User: What is the target, and where on it does the binder sit?

Reply: The target is ADP-ribose pyrophosphatase YjhB, a NUDIX family protein from Methylovirgula. The site takes in a helix near its N-terminus, several strands and the loops around them. All structures and binding effects discussed here are computed, not measured.

User: Here is the target sequence: MPIYFRHIAERLRLRVLSLLRPPRLGVRCLLIAENAGPPQVLLVRHTYIEGWYMPGGGVDPGESALEAAARELREETGFETIEPPKLYGFYFKRGSRDHVALYIVRAFRSAGPRAPDFEIAEMRFFPHDALPDGTSPATRARIAEIFAEAPPVDTW

And the starting design, a 67-residue minibinder with three helices: GRPRILSEEQIEEIEEIIRENSPESYKKLEKIADKVIDNPDFTIEEKAQVLKVIIKIAEEAMEEEDR

Co-folded model of the target and the binder:
């Protein structure tokens, strides 16, 4: 049975219009591994956008931000939280309608092999003071603030 | 120049997904769009720019199929 892509462009155009919808809530997770040496943080690179980011995504209908944080972490990285993620901060992204809840995760374990996922090109731990080139500005700023114990800011 | 949101490699990956022209490739493309929309590191303008590039690639592929 032929499956035509001629309707996909129209569906994507509807998504562009959705950018005008009411505010979105997203989550980001900062996994901190405290081994010998400097603490390390987990970042991901996606197959379809440039840069390194914390794991995360949108909050779905019917779930809390905490639940979304754990779900996105498991989906993108295969890590499960052993203890609930700890809410660190809540931020507004200027130039958008988005707000972001940032969670810190210090107690986690691998849930076994990650299911095949075309969305994540790479995940890796980095020393918090030696993040890779291409780390998003917000990711870099938040990590620096957390490890310096700086006062919280309210923008992402 | 202006920082790119999509690399040439990423554009090629999107082109390949569109060329597959299958129910699975449609699901992948829509999930990519949703992840862009839900990415809090981007402004509305940046999200729209990425989505419009993807739409242009899809429309060009449709024109080639129609020949």
């Amino acid at each position: 049975m032929p499956i035509y892509f001629r309707h996909i462009a129209e569906r994507l155009r509807l998504r562009v219009l959705s950018l005008l919808r009411p505010p979105r809530l997203g989550v980001r997770c900062l996994l901190i591994a405290e081994n010998a040496g400097p603490p390390q943080v987990l970042l991901v690179r996606h197959t379809y956008i440039e840069g390194w980011y914390m794991p995360g995504g949108g909050v779905d209908p019917g779930e809390s931000a905490l639940e979304a944080a754990a779900r996105e972490l498991r989906e993108e990285t295969g890590f499960e939280t052993i203890e609930p993620p700890k809410l660190y901060g809540f931020y507004f992204k200027r130039g958008s309608r988005d707000h972001v809840a940032l969670y810190i995760v210090r107690a986690f374990r691998s849930a076994g092999p990650r299911a095949p996922d075309f969305e994540i090109a790479e995940m890796r731990f980095f020393p918090h003071d030696a993040l890779p080139d291409g780390t998003s500005p917000a990711t870099r700023a938040r990590i620096a603030e957390i490890f310096a114990e700086a006062p919280p800011v309210d923008t992402w | 120049g202006r920082p790119r949101i999509l690399s040439e490699e990423q554009i090629e990956e999107i082109e390949e997904i569109i060329r597959e022209n299958s129910p699975e490739s449609y699901k992948k493309l829509e999930k990519i769009a949703d992840k862009v929309i839900d990415n809090p590191d981007f402004t509305i303008e940046e999200k729209a720019q990425v989505l419009k590039v993807i739409i242009k690639i899809a429309e060009e592929a449709m024109e080639e199929e129609d020949r």

Is Val36Ala/Ala61Gly predicted to hurt its binding?

Reply: Yes, it hurts predicted binding, and the starting design stays. Binder Val36, in helix 2, rests against target Tyr48, while Ala61, in helix 3, has no lasting target contact. The variant cannot be placed reliably on the target. Alanine may cover the tyrosine poorly and glycine may loosen the helix, but their effects cannot be separated.

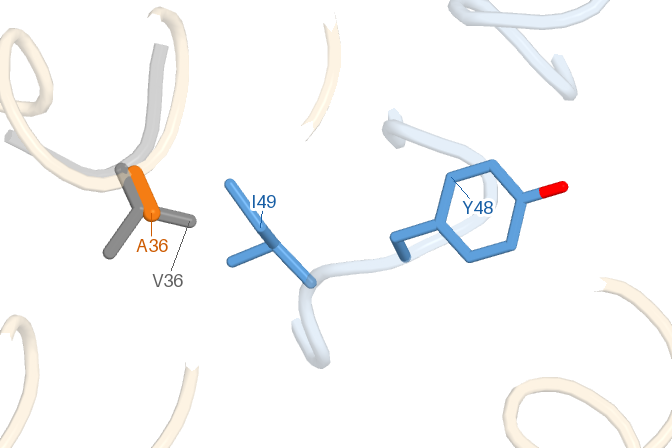
Val36Ala near target Tyr48 and Ile49, with the old side chain gray, the new one orange and target residues blue. In every panel, a dashed line is a polar contact in that particular model; the text follows the consensus of the predictions, so the two can differ.

User: In what direction, if any, would Val36Met move binding?

Reply: Sharply downward in the prediction, again with no trustworthy binding position. This mutation comes alone, so it implicates binder position 36 directly. The space beside target Tyr48 seems to suit compact, branched valine better than a long, flexible side chain.

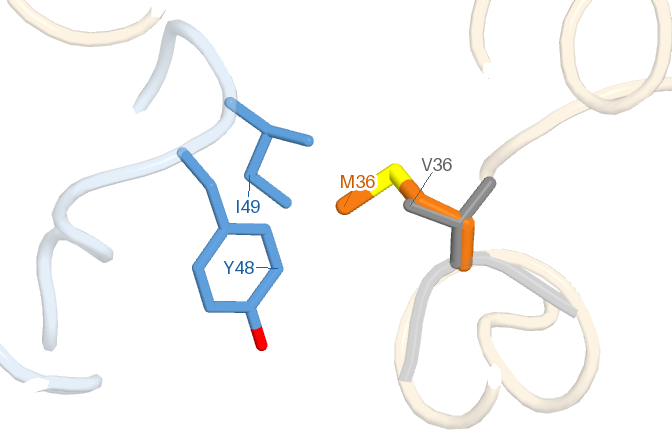
Val36Met, laid onto the earlier design's pose, near target Tyr48 and Ile49.

User: Judge Pro40Val/Ala58Val: does binding drop?

Reply: No, predicted binding climbs, making this the best design so far. In the loop between helices 2 and 3, binder Val40 keeps proline's contacts with target Arg28 and Val100 and adds Gly26 and Trp156. In helix 3, Ala58 only grazes target Ile8 and Ala9, whereas Val58 settles against them and Phe5. Both plausibly bury more nonpolar surface, so neither gets sole credit.

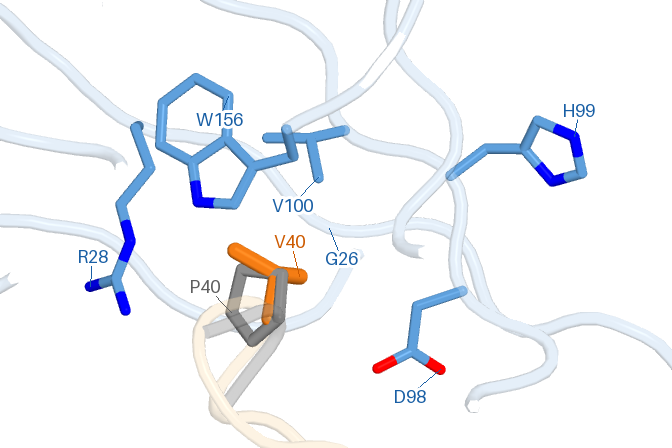
Pro40Val among target Gly26, Arg28, Val100 and Trp156.

User: Does Asp41Ile/Ala61Phe represent an improvement?

Reply: No, a predicted regression, so it is dropped. Binder Asp41, in that same loop, forms a salt bridge with target Arg28 and hydrogen bonds with Ser136 and Trp156. Isoleucine fits among the nearby side chains but cannot make those bonds. Binder Phe61 only touches target Phe5, as Ala61 now does. The lost polar network is the likelier cause, though it is not tested alone.

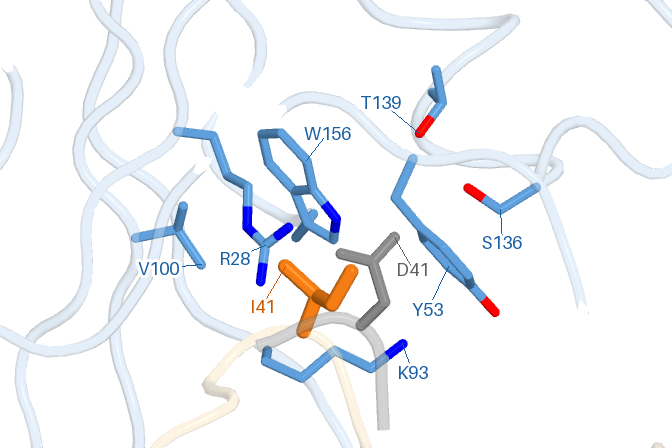
Asp41Ile with target Arg28, Tyr53, Ser136 and Trp156.

User: Does Ser25Gly hurt binding?

Reply: No, computed binding is essentially unchanged, and serine stays. Neither residue at this helix 2 position holds a consistent contact with the target, so there is apparently little to lose.

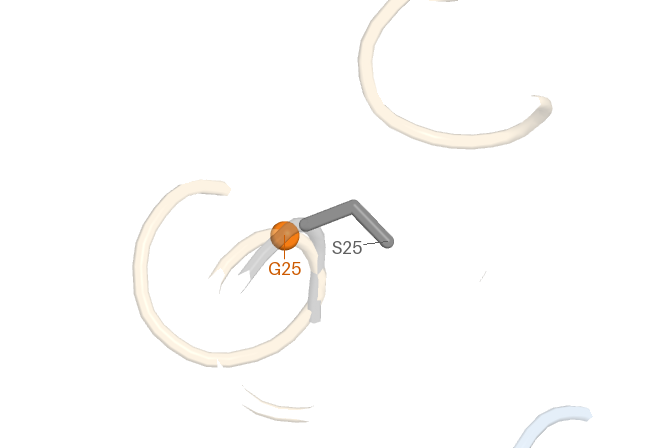
Ser25Gly, with no target residue close enough to be drawn.

User: Which way, if any, would Glu13Phe move binding?

Reply: Upward, by the prediction, and it becomes the best design so far. Binder Glu13, in helix 1, just brushes target Thr47. Phenylalanine lies against both Thr47 and Phe118, probably helping by covering an aromatic surface that glutamate leaves unused. Elsewhere, binder Lys35 gains a hydrogen bond to the backbone of target Gly56, and binder Val50 meets target Ile49.

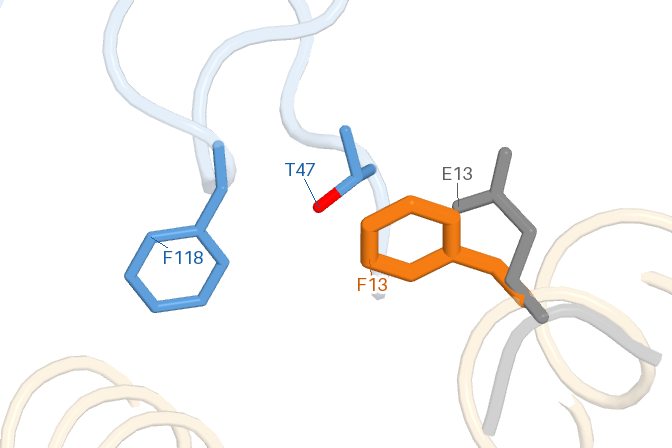
Glu13Phe beside target Thr47 and Phe118.

User: Judge Ile5Val/Phe13Tyr: does binding drop?

Reply: No, it holds steady in the prediction, and neither mutation is kept. Binder residue 5, in the N-terminal loop, bonds backbone to backbone with target Glu50, which valine does too. Binder Tyr13 preserves the ring contacts with target Thr47 and Phe118 and adds a hydrogen bond to the Phe118 backbone, for no evident benefit. The ring seems to be what counts.

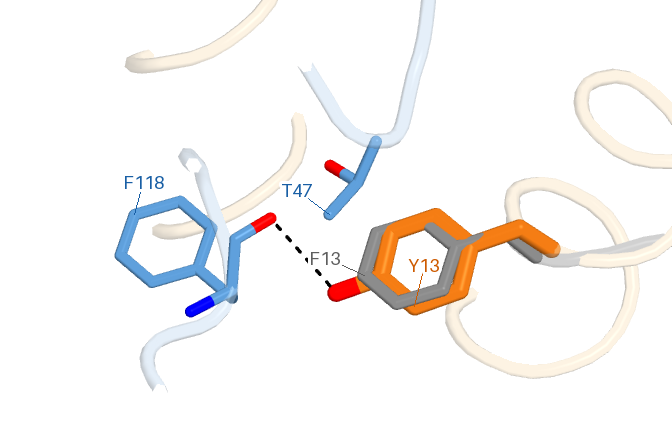
Phe13Tyr beside target Thr47 and Phe118.

User: Is Asn39Asp/Leu51Glu an improvement?

Reply: No, a large predicted regression, with no dependable placement on the target, so it is discarded. Binder Asn39, in the loop after helix 2, hydrogen bonds to target Arg28, and Leu51, in helix 3, leans on target Val16. Aspartate might seem to suit an arginine, but binder Asp41 already pairs with it. Crowded negative charge, or glutamate against a nonpolar surface, could be responsible.

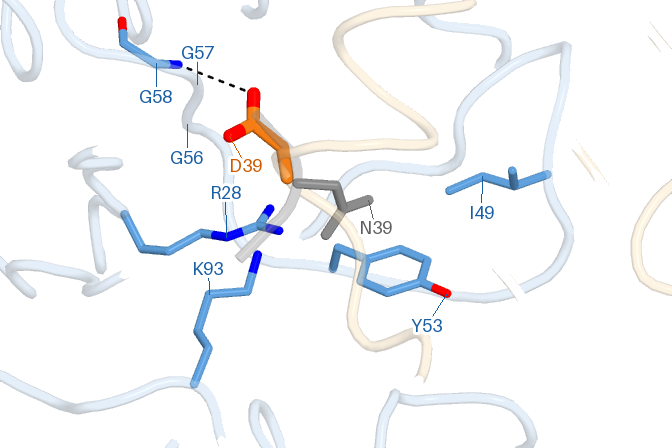
Asn39Asp near target Arg28, Tyr53 and Gly56 to Gly58.

User: Would Asp38Ser hurt binding?

Reply: No, modelled binding is about the same, and aspartate remains. Binder Asp38, at the end of helix 2, sits against target Gly58, while serine only skims Gly57 and Gly58. The starting design's salt bridge from Asp38 to target Arg24 is already absent from the best design so far, which may explain why the charge is dispensable.

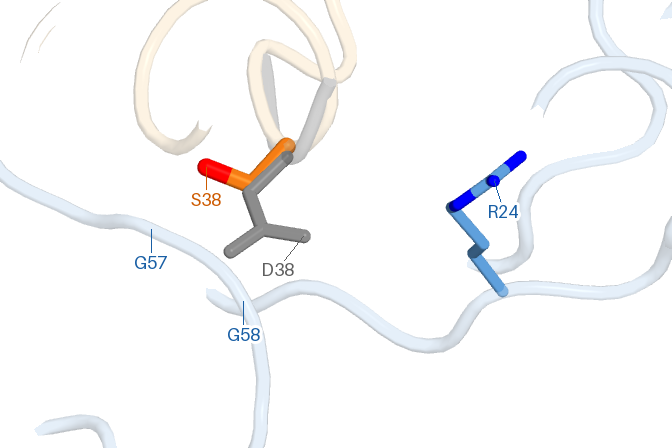
Asp38Ser near target Arg24, Gly57 and Gly58.

User: In what direction, if any, does Arg2Lys/Ile55Val move binding?

Reply: Downward, as computed, so both are left behind. Binder residue 2 has no stable target contact either way. Binder Ile55, in helix 3, spans target Leu12 and Arg13, but the shorter valine reaches only Leu12. Binder Tyr26 and Val58 also lose touch with target Tyr4 and Phe5, respectively. Thinner packing along the target's N-terminal region is a plausible cause.

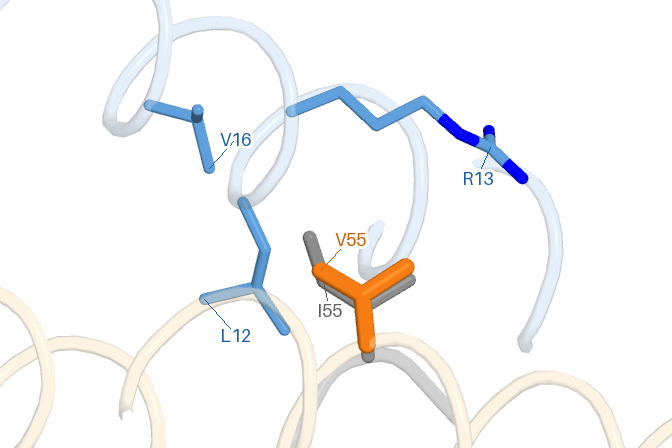
Ile55Val facing target Leu12, Arg13 and Val16.

User: Judge Ile5Glu/Ala33Gln: does binding drop?

Reply: Yes, predicted binding drops steeply, and the pair is rejected. Binder Glu5 loses the backbone hydrogen bond with target Glu50 and brings like charges near each other. In helix 2, Ala33 lightly touches target Leu12 and Arg15; glutamine presses against both and bonds to the Leu12 backbone. Meanwhile, binder Glu30 loses its salt bridge with Arg15. Repulsion, crowding or both may outweigh the new contacts.

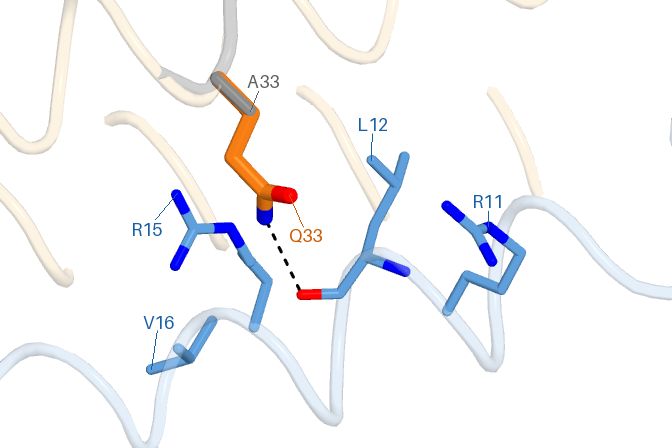
Ala33Gln facing target Arg11, Leu12, Arg15 and Val16.

User: Does Asn21Leu/Ile32Phe improve binding?

Reply: No, the prediction is a regression, so nothing carries forward. Binder Leu21, in the loop after helix 1, touches target Phe5 as asparagine does. In helix 2, Ile32 contacts both target Tyr48 and Phe118, while phenylalanine keeps only Tyr48. Neighboring binder Lys31 also loses Phe118, suggesting that the bulkier ring disturbs the fit, although position 21 could contribute.

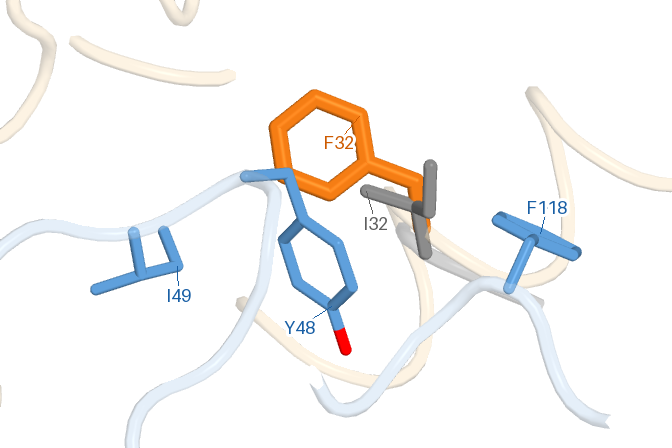
Ile32Phe near target Tyr48, Ile49 and Phe118.

User: Does Gln10Arg/Val40Asp hurt binding?

Reply: Yes, it badly hurts predicted binding and is not kept; where this variant would sit is uncertain. Binder Gln10, in helix 1, nestles along target Tyr48, Ile49 and Glu50 and bonds to the Ile49 backbone, a fit arginine may not reproduce. Asp40 puts a charge where binder Val40 meets target Val100 and Trp156, which could be costly even with Arg28 nearby. Either mutation might account for the loss.

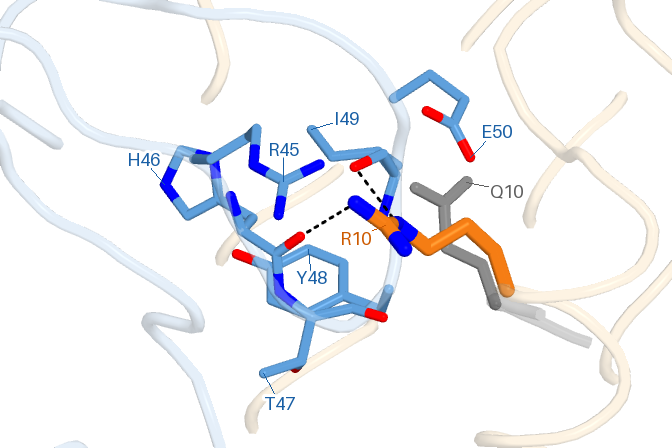
Gln10Arg along target Thr47, Tyr48, Ile49 and Glu50.

User: Where, if anywhere, would Lys35Arg/Phe42Leu move binding?

Reply: Nowhere; predicted binding stays put, and the pair is not adopted. Binder Arg35, in helix 2, keeps lysine's salt bridges with target Glu72 and Glu76 and adds Glu119 and a contact with Tyr48, but loses the bond to the Gly56 backbone. Binder loop residue 42 touches target Ile49 as either phenylalanine or leucine. The gains and losses may cancel.

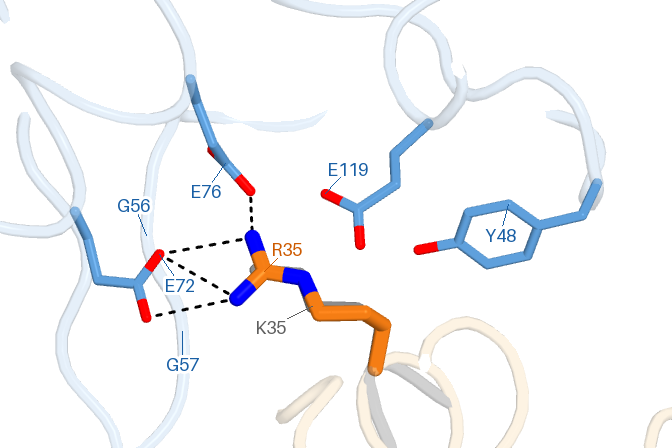
Lys35Arg among target Tyr48, Gly56, Glu72, Glu76 and Glu119.

User: Judge Glu30Met/Lys35Arg: does binding drop?

Reply: No, it climbs in the prediction, and this is now the best design so far. In helix 2, binder Met30 gives up glutamate's salt bridges with target Arg11 and Arg15, but still lies along them and Ile8, and also reaches Leu12. Nonpolar packing may be worth more here than charge pairing. Binder Arg35 again engages the target's glutamates, this time retaining the Gly56 bond. Its earlier neutral showing points toward methionine, without isolating it.

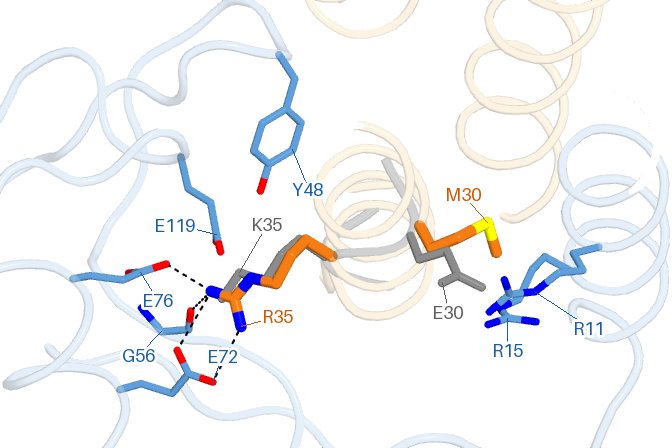
Glu30Met and Lys35Arg with target Arg11, Arg15, Tyr48, Glu72, Glu76 and Glu119.

User: Does Tyr26Ala/Phe42Leu represent an improvement?

Reply: Yes, a large predicted improvement, giving a new best design so far. The contacts do not readily explain it, since both side chains lose packing. In helix 2, binder Tyr26 touches target Tyr4, Phe5 and Ile8, and alanine keeps only Phe5. Binder Leu42 merely grazes target Ile49 and Tyr53, where phenylalanine sits firmly. Elsewhere, binder Gln10 gains hydrogen bonds to target Ile49 and Glu50, and binder Ile18 reaches target Pro2. Removing bulk may let the binder settle differently, but neither mutation is tested alone.

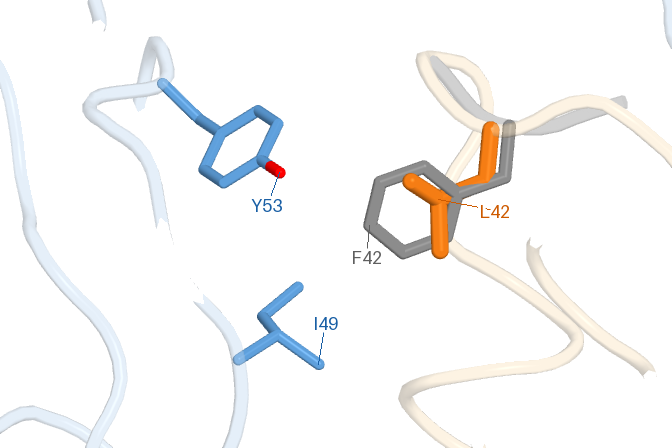
Phe42Leu beside target Ile49 and Tyr53.

User: Does Arg4Pro hurt binding?

Reply: No, predicted binding is essentially unchanged, so arginine stays. Binder Arg4, in the N-terminal loop, has no persistent target contact, and proline only brushes target Glu50. The position appears peripheral.

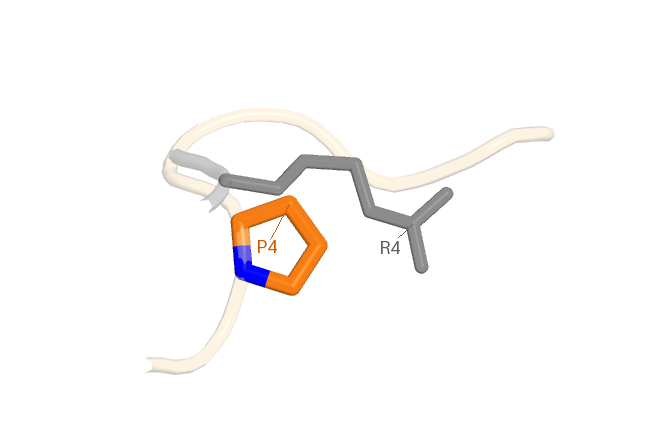
Arg4Pro, with no target residue close enough to be drawn.

User: Which design is best overall?

Reply: The one carrying Glu13Phe/Tyr26Ala/Glu30Met/Lys35Arg/Pro40Val/Phe42Leu/Ala58Val. It is predicted to bind far better than the starting design, with a confidently modelled interface.

Its sequence is: GRPRILSEEQIEFIEEIIRENSPESAKKLMKIADRVIDNVDLTIEEKAQVLKVIIKIVEEAMEEEDR

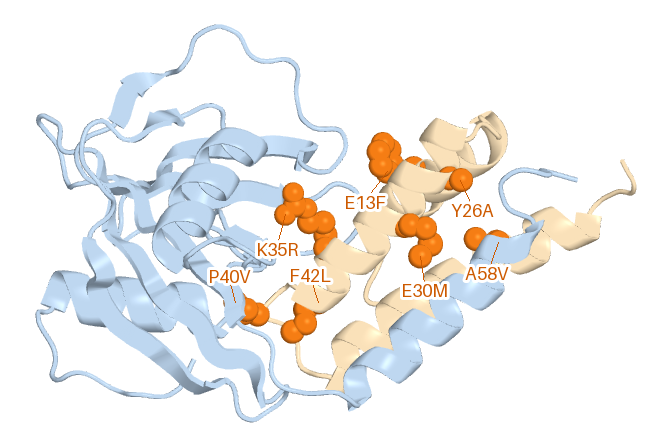
The whole final complex, with the target pale blue, the binder pale orange and side chains that differ from the start as orange spheres.

User: What does this target want from a binder?

Reply: The predictions favor nonpolar side chains sized to fit. Around target Tyr48 and Phe118, that means an aromatic ring at binder position 13, isoleucine at 32 and valine at 36. Along the target's N-terminal helix, it means binder Met30, Leu51, Ile55 and Val58, and against target Val100 and Trp156, binder Val40. Smaller residues at binder positions 26 and 42 are favored together.

The favored designs also keep specific polar contacts: binder Asn39 and Asp41 at target Arg28, a positive residue at binder position 35 facing target Glu72 and nearby glutamates, and binder Gln10 and the backbone of residue 5 along target Ile49 and Glu50.

The clearest thing to avoid is methionine at binder position 36. On evidence from paired mutations, the predictions also disfavor acids at 5, 39, 40 and 51, arginine at 10, extra bulk at 32 and 33, smaller residues at 36 and 55, and a nonpolar replacement for Asp41. An added hydrogen bond or salt bridge does not by itself promise better predicted binding.